Q: The target is an alpha/beta hydrolase family protein.

Target sequence: MESFTWANTSTDHPEKTKVAVLLPGSGYPVEGPVLFWIGEMLGSLGWHVQAVRWTPDDSPGAAPHEFAANAAEQAFADAPDADQRLIVAKSFSTLCIPWAEKARIPGIWLTPLLTDGSVRITINASSKDDLFIGGSSDGLWDGGRKTESAGTFFEVPGADHSLQISNDWRASQQAQAEVFARVEEFILGLG

Starting minibinder: SEEKFLEDLIIIIYTALKKMKREGPTEKVDKALKKVLEVADKAQDGEGTFKELLKKLFKIMASI

This is the structural model for those sequences.
């Protein structure tokens, strides 16, 4: 795993340093459409964006939940000291949710692994500002429709685990535009 | 360890797929279940490298 500063990161040094980490999925890199445009949005809104890259041949030395948490922690450590922190995570990286709850870091959780027990338990007990986005055609999203939680949930009709509508690139772009609108609203609402 | 990582990831994927099958069995879910069990057998038998098996598990997860 390595982290890198997103190309569109703000170079301004305001009184409040805002750092967002961008965590990939298992087969969905940060250059994937959903993560890419969220990274661009964050940079334009004055956030320092620190992205993560890994490969399946990385030797983790840890269990999957710890591996995801270590990626988030390392990305923040590689970034400037933050007054405000945000996690944007896709799929596999959402296994860091229990760590993020303990650290009290808000998150934008894309296609979260809601079938995972520790993720589910954490979400049910959380009172933090979190945004959960998943597709109605994503089987790993199922728990979001059946769980009461303090977080904000947005279900994308017809979208799969990539937040795409199969074999329909125009519908996929329209669906992702709705995702970006909700993500922007959430980011602007952070204190 | 690499073996522990694979075992834990297999359990995560398998548990999700079993829940999906109980709620709405499909050919896609059945194929994914077959693939994850094949990876589990290979891991147990020492067939394939960590990189190869991890790539298969990540591909299964992305295909759901």
């Amino acid at each position: 795993m390595e982290s890198f500063t997103w190309a569109n990161t703000s170079t301004d040094h305001p009184e409040k340093t805002k750092v967002a980490v961008l965590l990939p999925g298992s087969g969905y890199p940060v250059e994937g459409p959903v993560l890419f445009w969220i990274g661009e949005m964050l940079g334009s809104l004055g956030w320092h964006v620190q992205a993560v890259r890994w490969t399946p041949d990385d030797s983790p030395g840890a269990a999957p939940h710890e591996f995801a948490a270590n990626a988030a922690e390392q990305a923040f450590a590689d970034a400037p000291d933050a007054d405000q922190r945000l996690i944007v995570a896709k799929s596999f990286s959402t296994l860091c949710i229990p760590w993020a709850e303990k650290a009290r870091i808000p998150g934008i959780w894309l296609t979260p692994l809601l079938t995972d027990g520790s993720v589910r338990i954490t979400i049910n007990a959380s009172s933090k500002d979190d945004l959960f986005i998943g597709g109605s055609s994503d089987g790993l999203w199922d728990g979001g429709r059946k769980t009461e939680s303090a977080g904000t949930f947005f279900e994308v009709p017809g979208a799969d685990h990539s937040l795409q509508i199969s074999n329909d690139w125009r519908a996929s772009q329209q669906a992702q535009a709705e995702v970006f609108a909700r993500v922007e609203e959430f980011i602007l609402g952070l204190g | 360890s690499e073996e522990k990582f694979l075992e834990d990831l297999i359990i995560i994927i398998y548990t999700a797929l079993k829940k999906m099958k109980r709620e709405g069995p499909t050919e896609k879910v059945d194929k994914a279940l077959k693939k994850v069990l094949e990876v589990a057998d290979k891991a147990q038998d020492g067939e394939g490298t960590f990189k190869e098996l991890l790539k298969k598990l990540f591909k299964i997860m992305a295909s759901i």

A: All structures and binding effects here are computational predictions, with no experimental measurements behind them.

Q: The first candidate changes the binder's Glu2 to Gln. This helix 1 glutamate hydrogen-bonds to the target's Ser59. Is it worth pursuing for binding?

A: Not for binding, which is predicted to stay about the same. Gln2 only grazes the target's Ser59 and Pro60, and the binder's Lys51 loses its salt bridge to the target's Asp57. Neither bond seems essential. Glu2 stays.

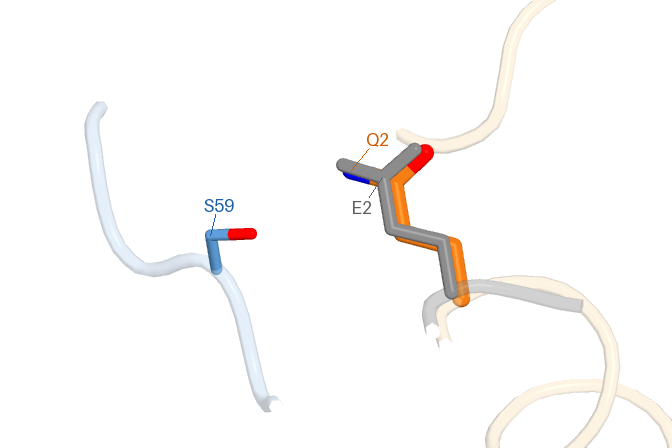
Glu2 to Gln near the target's Ser59, with the old side chain gray, the new one orange and target residues blue. Dashes in these pictures mark polar contacts in a single prediction; the description keeps to bonds found in a majority of the models.

Q: The binder's Glu23 lies near the target's like-charged Asp142, while Phe58, in helix 3, rests against the target's Ser26, Pro56 and Phe92. Tell me whether Glu23 to Tyr with Phe58 to Leu affects binding.

A: It seems to: predicted binding weakens, with no reliable placement of the binder. Losing the aromatic ring may outweigh any relief of charge repulsion, but the mutations aren't tested separately. Both are dropped.

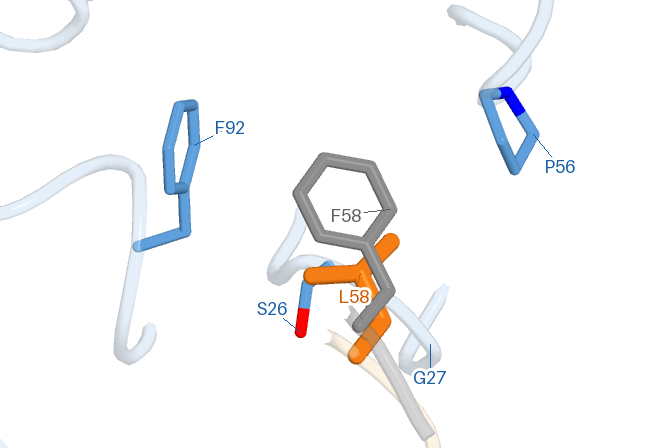
Phe58 to Leu, overlaid on the earlier pose, with the target's Ser26, Pro56 and Phe92.

Q: Back at the binder residue bonded to the target's Ser59, label Glu2 to Asp as gain, loss or neutral.

A: Neutral, by prediction. The shorter acid keeps the hydrogen bond, so it appears to do the same job. The starting design remains the best so far.

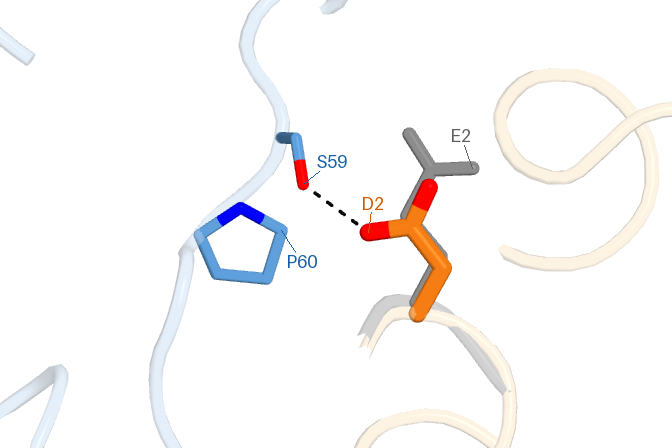
Glu2 to Asp beside the target's Ser59 and Pro60.

Q: The binder's Ala16, in helix 1, sits against the target's Thr115. How is binding affected by Ala16 to Ile?

A: Negatively, in the prediction, and the binding pose becomes uncertain. A branched side chain probably needs more room than this spot offers. It isn't kept.

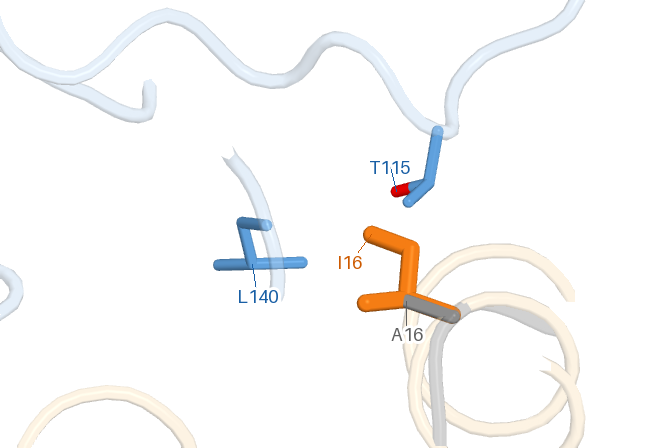
Ala16 to Ile, overlaid on the earlier pose, with the target's Thr115 and Leu140.

Q: At that same contact with the target's Thr115, in what direction, if any, would Ala16 to Gly move binding?

A: Upward, as modelled. Gly16 only brushes the target, but other binder residues gain contacts: Ile12 with the target's Leu113, in place of Pro64, Thr15 with Thr115, and Ile64 with His161. Removing the methyl group may let the helix settle closer. This becomes the best design so far.

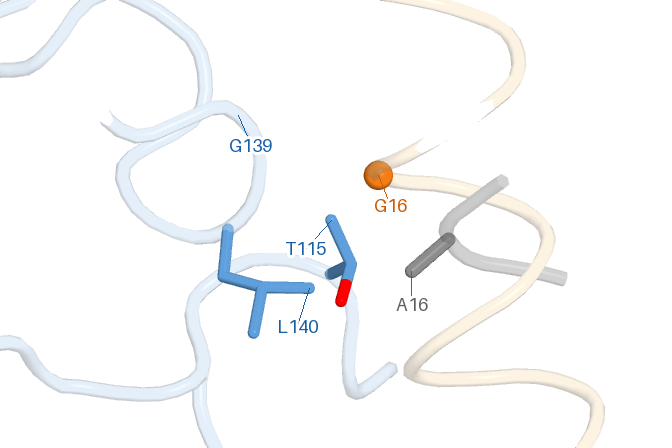
Ala16 to Gly near the target's Thr115, Gly139 and Leu140.

Q: Ile64, at the binder's C-terminus, touches the target's Leu140 and His161. Is Ile64 to Gln worth pursuing?

A: No, it's predicted to bind far worse, and no dependable pose emerges. A polar amide is probably a poor substitute for hydrocarbon against that leucine. Ile64 stays.

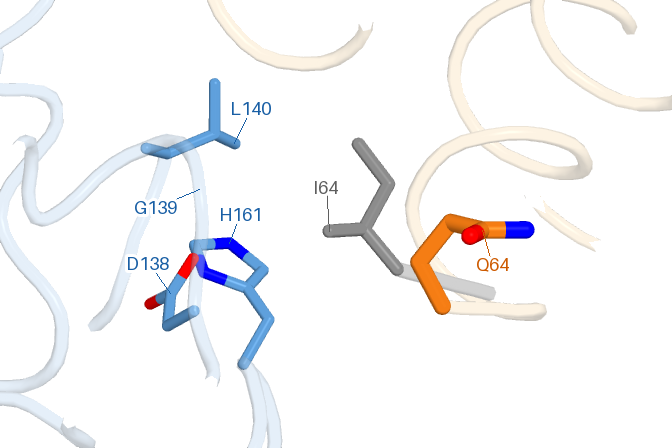
Ile64 to Gln, overlaid on the earlier pose, with the target's Leu140 and His161.

Q: The binder's Ile12 nestles against the target's Leu95, Leu113 and Asp116, with a backbone hydrogen bond to Thr115. Its Lys19 touches the target's Asp142. Tell me whether Ile12 to Leu with Lys19 to Trp affects binding.

A: It seems to: computed binding weakens sharply, leaving the pose unclear. Leucine's different branching may fit badly, or tryptophan may crowd a polar site. Neither is carried forward.

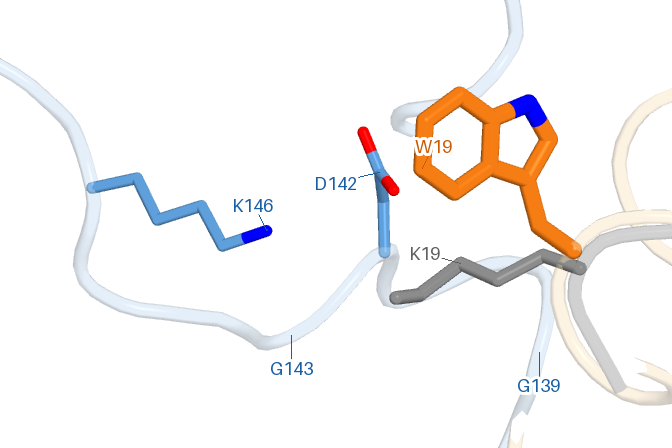
Lys19 to Trp, overlaid on the earlier pose, with the target's Gly139 and Asp142.

Q: The binder's Thr15, in helix 1, contacts the target's Thr115. Is Thr15 to Lys a gain, a loss or neutral?

A: A predicted gain, and it's kept. Lys15 touches the same residue, so the contacts don't explain it. Lysine does suit a helix better than threonine, which may help.

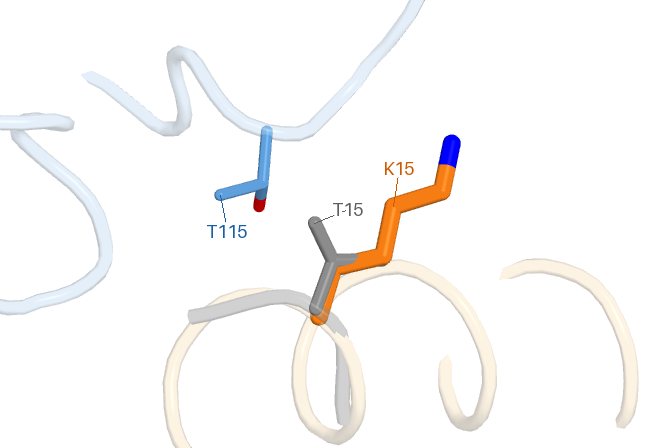
Thr15 to Lys beside the target's Thr115.

Q: The binder's Lys15 and Lys19 meet the target's Thr115 and Asp142, respectively. How is binding affected by Lys15 to Ser with Lys19 to Val?

A: Very negatively, according to the prediction, which finds no convincing pose. Serine may be too short, and valine offers aspartate no polar partner, though either could be responsible. Both lysines stay.

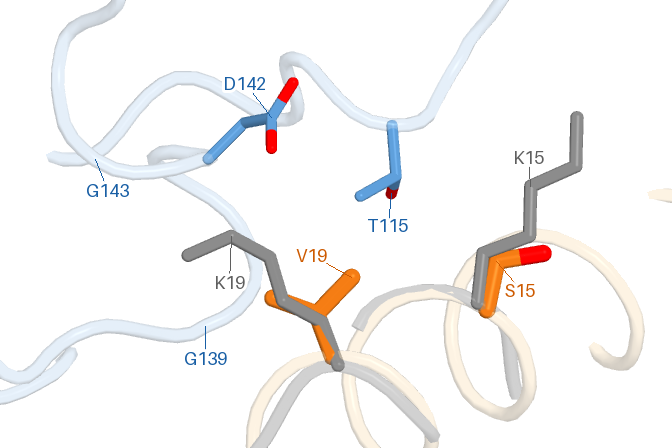
Lys15 to Ser and Lys19 to Val, overlaid on the earlier pose, with the target's Thr115 and Asp142.

Q: The binder's Phe50, in helix 3, lies on the target's Pro60. Which way, if any, would Phe50 to Tyr move binding?

A: Downward, as computed. Tyr50 still meets Pro60, while the binder's Lys15 loses touch with the target's Thr115. The added hydroxyl may nudge the binder out of position, but the cause is unclear. Phe50 stays.

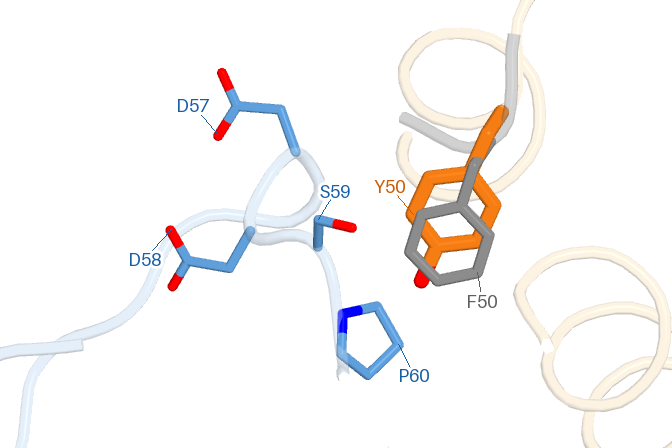
Phe50 to Tyr beside the target's loop from Asp57 to Pro60.

Q: Another candidate changes the binder's Ile12 to Lys, by the target's Leu95 and Leu113, and Lys19 to Tyr, by the target's Asp142. Is it worth pursuing?

A: No, binding is expected to be much worse, and the binder can't be placed reliably. A charge between leucines is probably costly, although the tyrosine may contribute. Both are discarded.

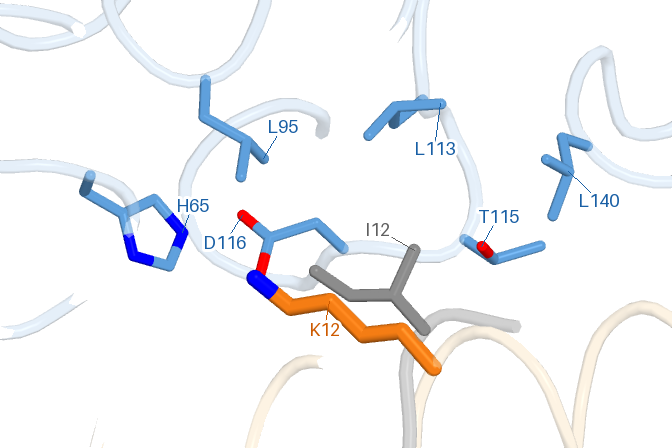
Ile12 to Lys, overlaid on the earlier pose, with the target's Leu95, Leu113 and Asp116.

Q: The binder's Phe5, in helix 1, fits among the target's Pro60, Ala63, Pro64, Phe67 and Phe92. Tell me whether Phe5 to Glu affects binding.

A: It seems to: modelled binding falls steeply, without a trustworthy pose. Glutamate likely forfeits the ring's packing and puts a charge in a nonpolar pocket. Phe5 stays.

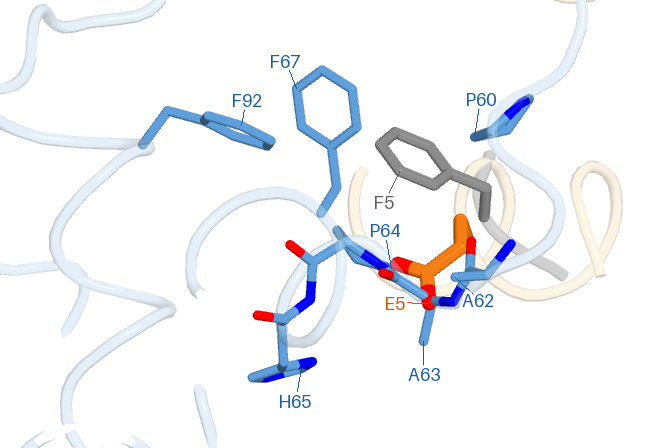
Phe5 to Glu, overlaid on the earlier pose, with the target's Pro60, Pro64, Phe67 and Phe92.

Q: The binder's Lys15 touches the target's Thr115, and its Lys51 touches the target's Asp57. How would you label Lys15 to Asn with Lys51 to Pro?

A: A large predicted loss, with the pose in doubt. Proline lacks a backbone NH and could disrupt helix 3, but the asparagine's share is unknown. Neither is kept.

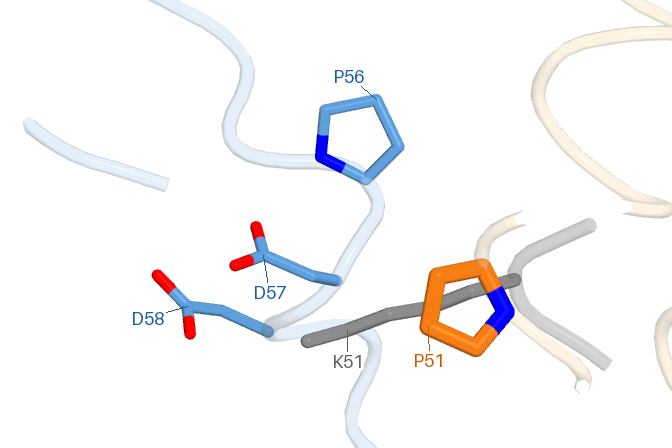
Lys51 to Pro near the target's Pro56, Asp57 and Asp58.

Q: The binder's Lys19 still rests against the target's Asp142. How is binding affected by Lys19 to Asn alone?

A: Positively, in the model. Asn19 hydrogen-bonds to both Asp142 and the backbone of the target's Gly139. A short amide seems to match this loop edge better than a long, flexible lysine. It joins the best design so far.

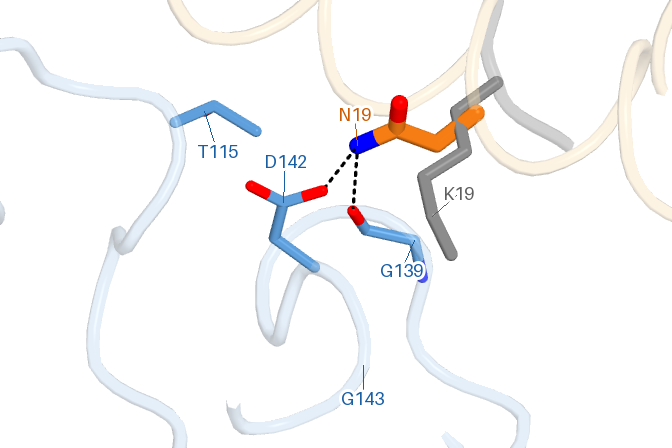
Lys19 to Asn with the target's Gly139 and Asp142.

Q: The binder's Lys18, in helix 1, and Asp45, in helix 2, make no lasting target contact. In what direction, if any, would Lys18 to Glu with Asp45 to Lys move binding?

A: Upward, by prediction. Neither new residue holds a target contact either, so the interface offers no explanation. Charge interactions within the binder might improve. Both are carried forward.

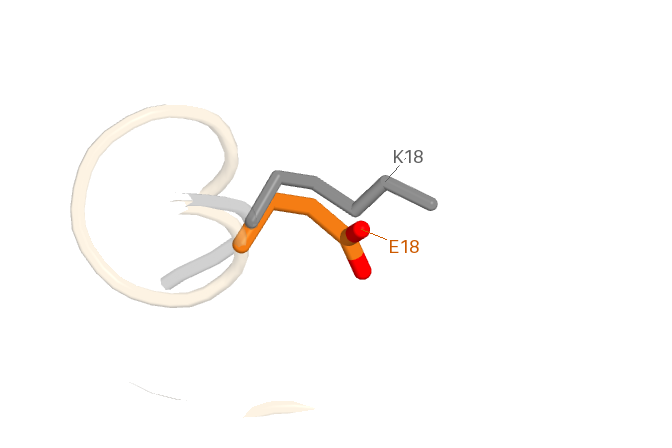
Lys18 to Glu, with no target residue close enough to draw.

Q: The binder's Glu2 now only skims the target's Ser59. Is Glu2 to Gln worth pursuing in this setting?

A: Not for binding; the prediction is essentially unchanged. Gln2 lightly brushes the target's Ser59 and Pro60, probably too peripheral to matter. Glu2 stays.

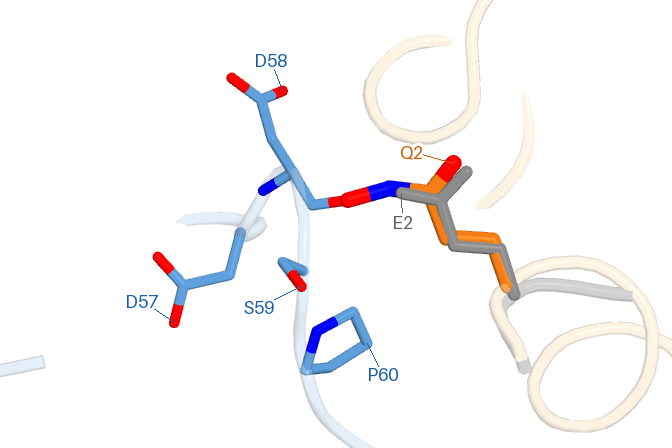
Glu2 to Gln beside the target's loop from Asp57 to Pro60.

Q: The binder's Leu9, in helix 1, contacts the target's Phe92, while Leu33, in helix 2, has no regular target contact. Tell me whether Leu9 to Met with Leu33 to Met affects binding.

A: It seems to: predicted binding improves. Met9 reaches the target's Pro64 as well as Phe92, and the binder's Met61 gains the target's Leu140. Flexible methionine may fill the space better, though Met33, still away from the target, could help through the fold. Both are kept.

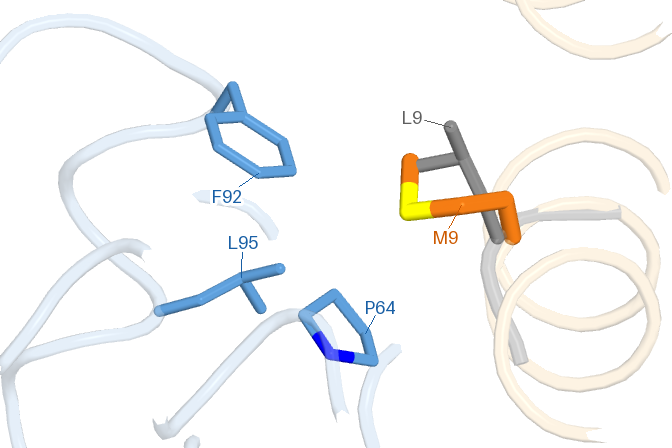
Leu9 to Met with the target's Pro64, Phe92 and Leu95.

Q: The binder's Glu2 grazes the target's Ser59, and Lys56, in helix 3, has no persistent target contact. Is Glu2 to Gln with Lys56 to Thr a gain, a loss or neutral?

A: Neutral, as computed. Gln2 just brushes the target's Pro60 and Thr56 stays clear, so both seem marginal to the interface. Neither is adopted.

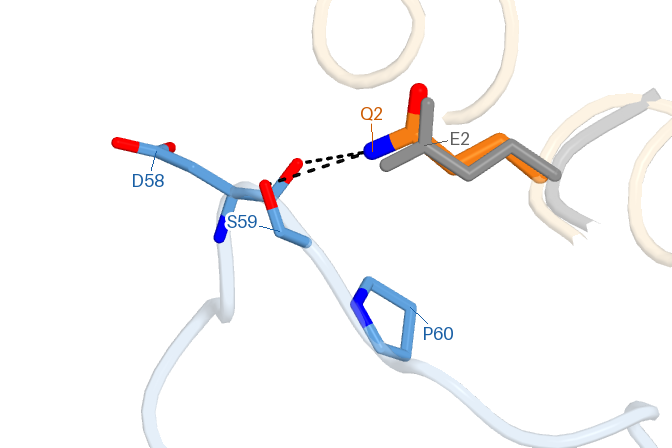
Glu2 to Gln near the target's Ser59 and Pro60.

Q: Which design is best overall?

A: The one carrying Met9, Lys15, Gly16, Glu18, Asn19, Met33 and Lys45. It's predicted to bind far better than the start, with a confidently modelled interface.

Final sequence: SEEKFLEDMIIIIYKGLENMKREGPTEKVDKAMKKVLEVADKAQKGEGTFKELLKKLFKIMASI

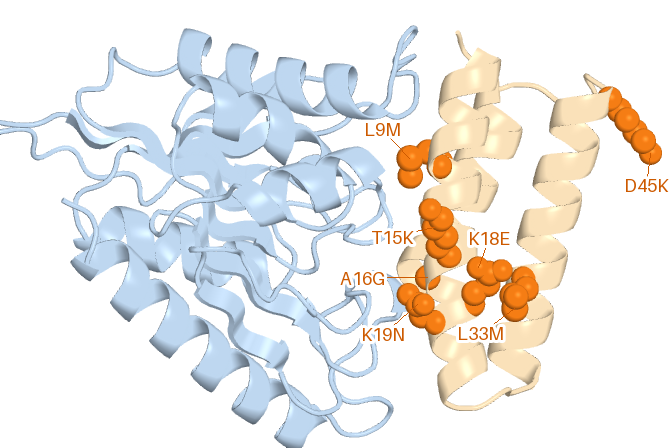
The final complex, with the target pale blue, the binder pale orange and side chains that differ from the start as orange spheres.

Q: What does this target want from a binder?

A: The predictions favor nonpolar side chains over two patches. At one, the binder's Phe5, Met9, Phe50 and Phe58 together cover the target's Pro60, Pro64 and Phe92. At the other, the binder's Ile12, Met61 and Ile64 cover the target's Leu95, Leu113 and Leu140.

Along binder helix 1, they favor lysine at 15 and glycine at 16, by the target's Thr115, and a short amide at 19 to bond with the target's Gly139 and Asp142. Binder position 2 tolerates Glu, Asp or Gln.

They argue against charge at binder position 5, a polar residue at 64, bulk at 16 and a hydroxyl on the ring at 50. Replacing Ile12 or Phe58, putting aromatics or valine at 19, and placing proline in helix 3 also look unfavorable, though that evidence comes only from paired mutations.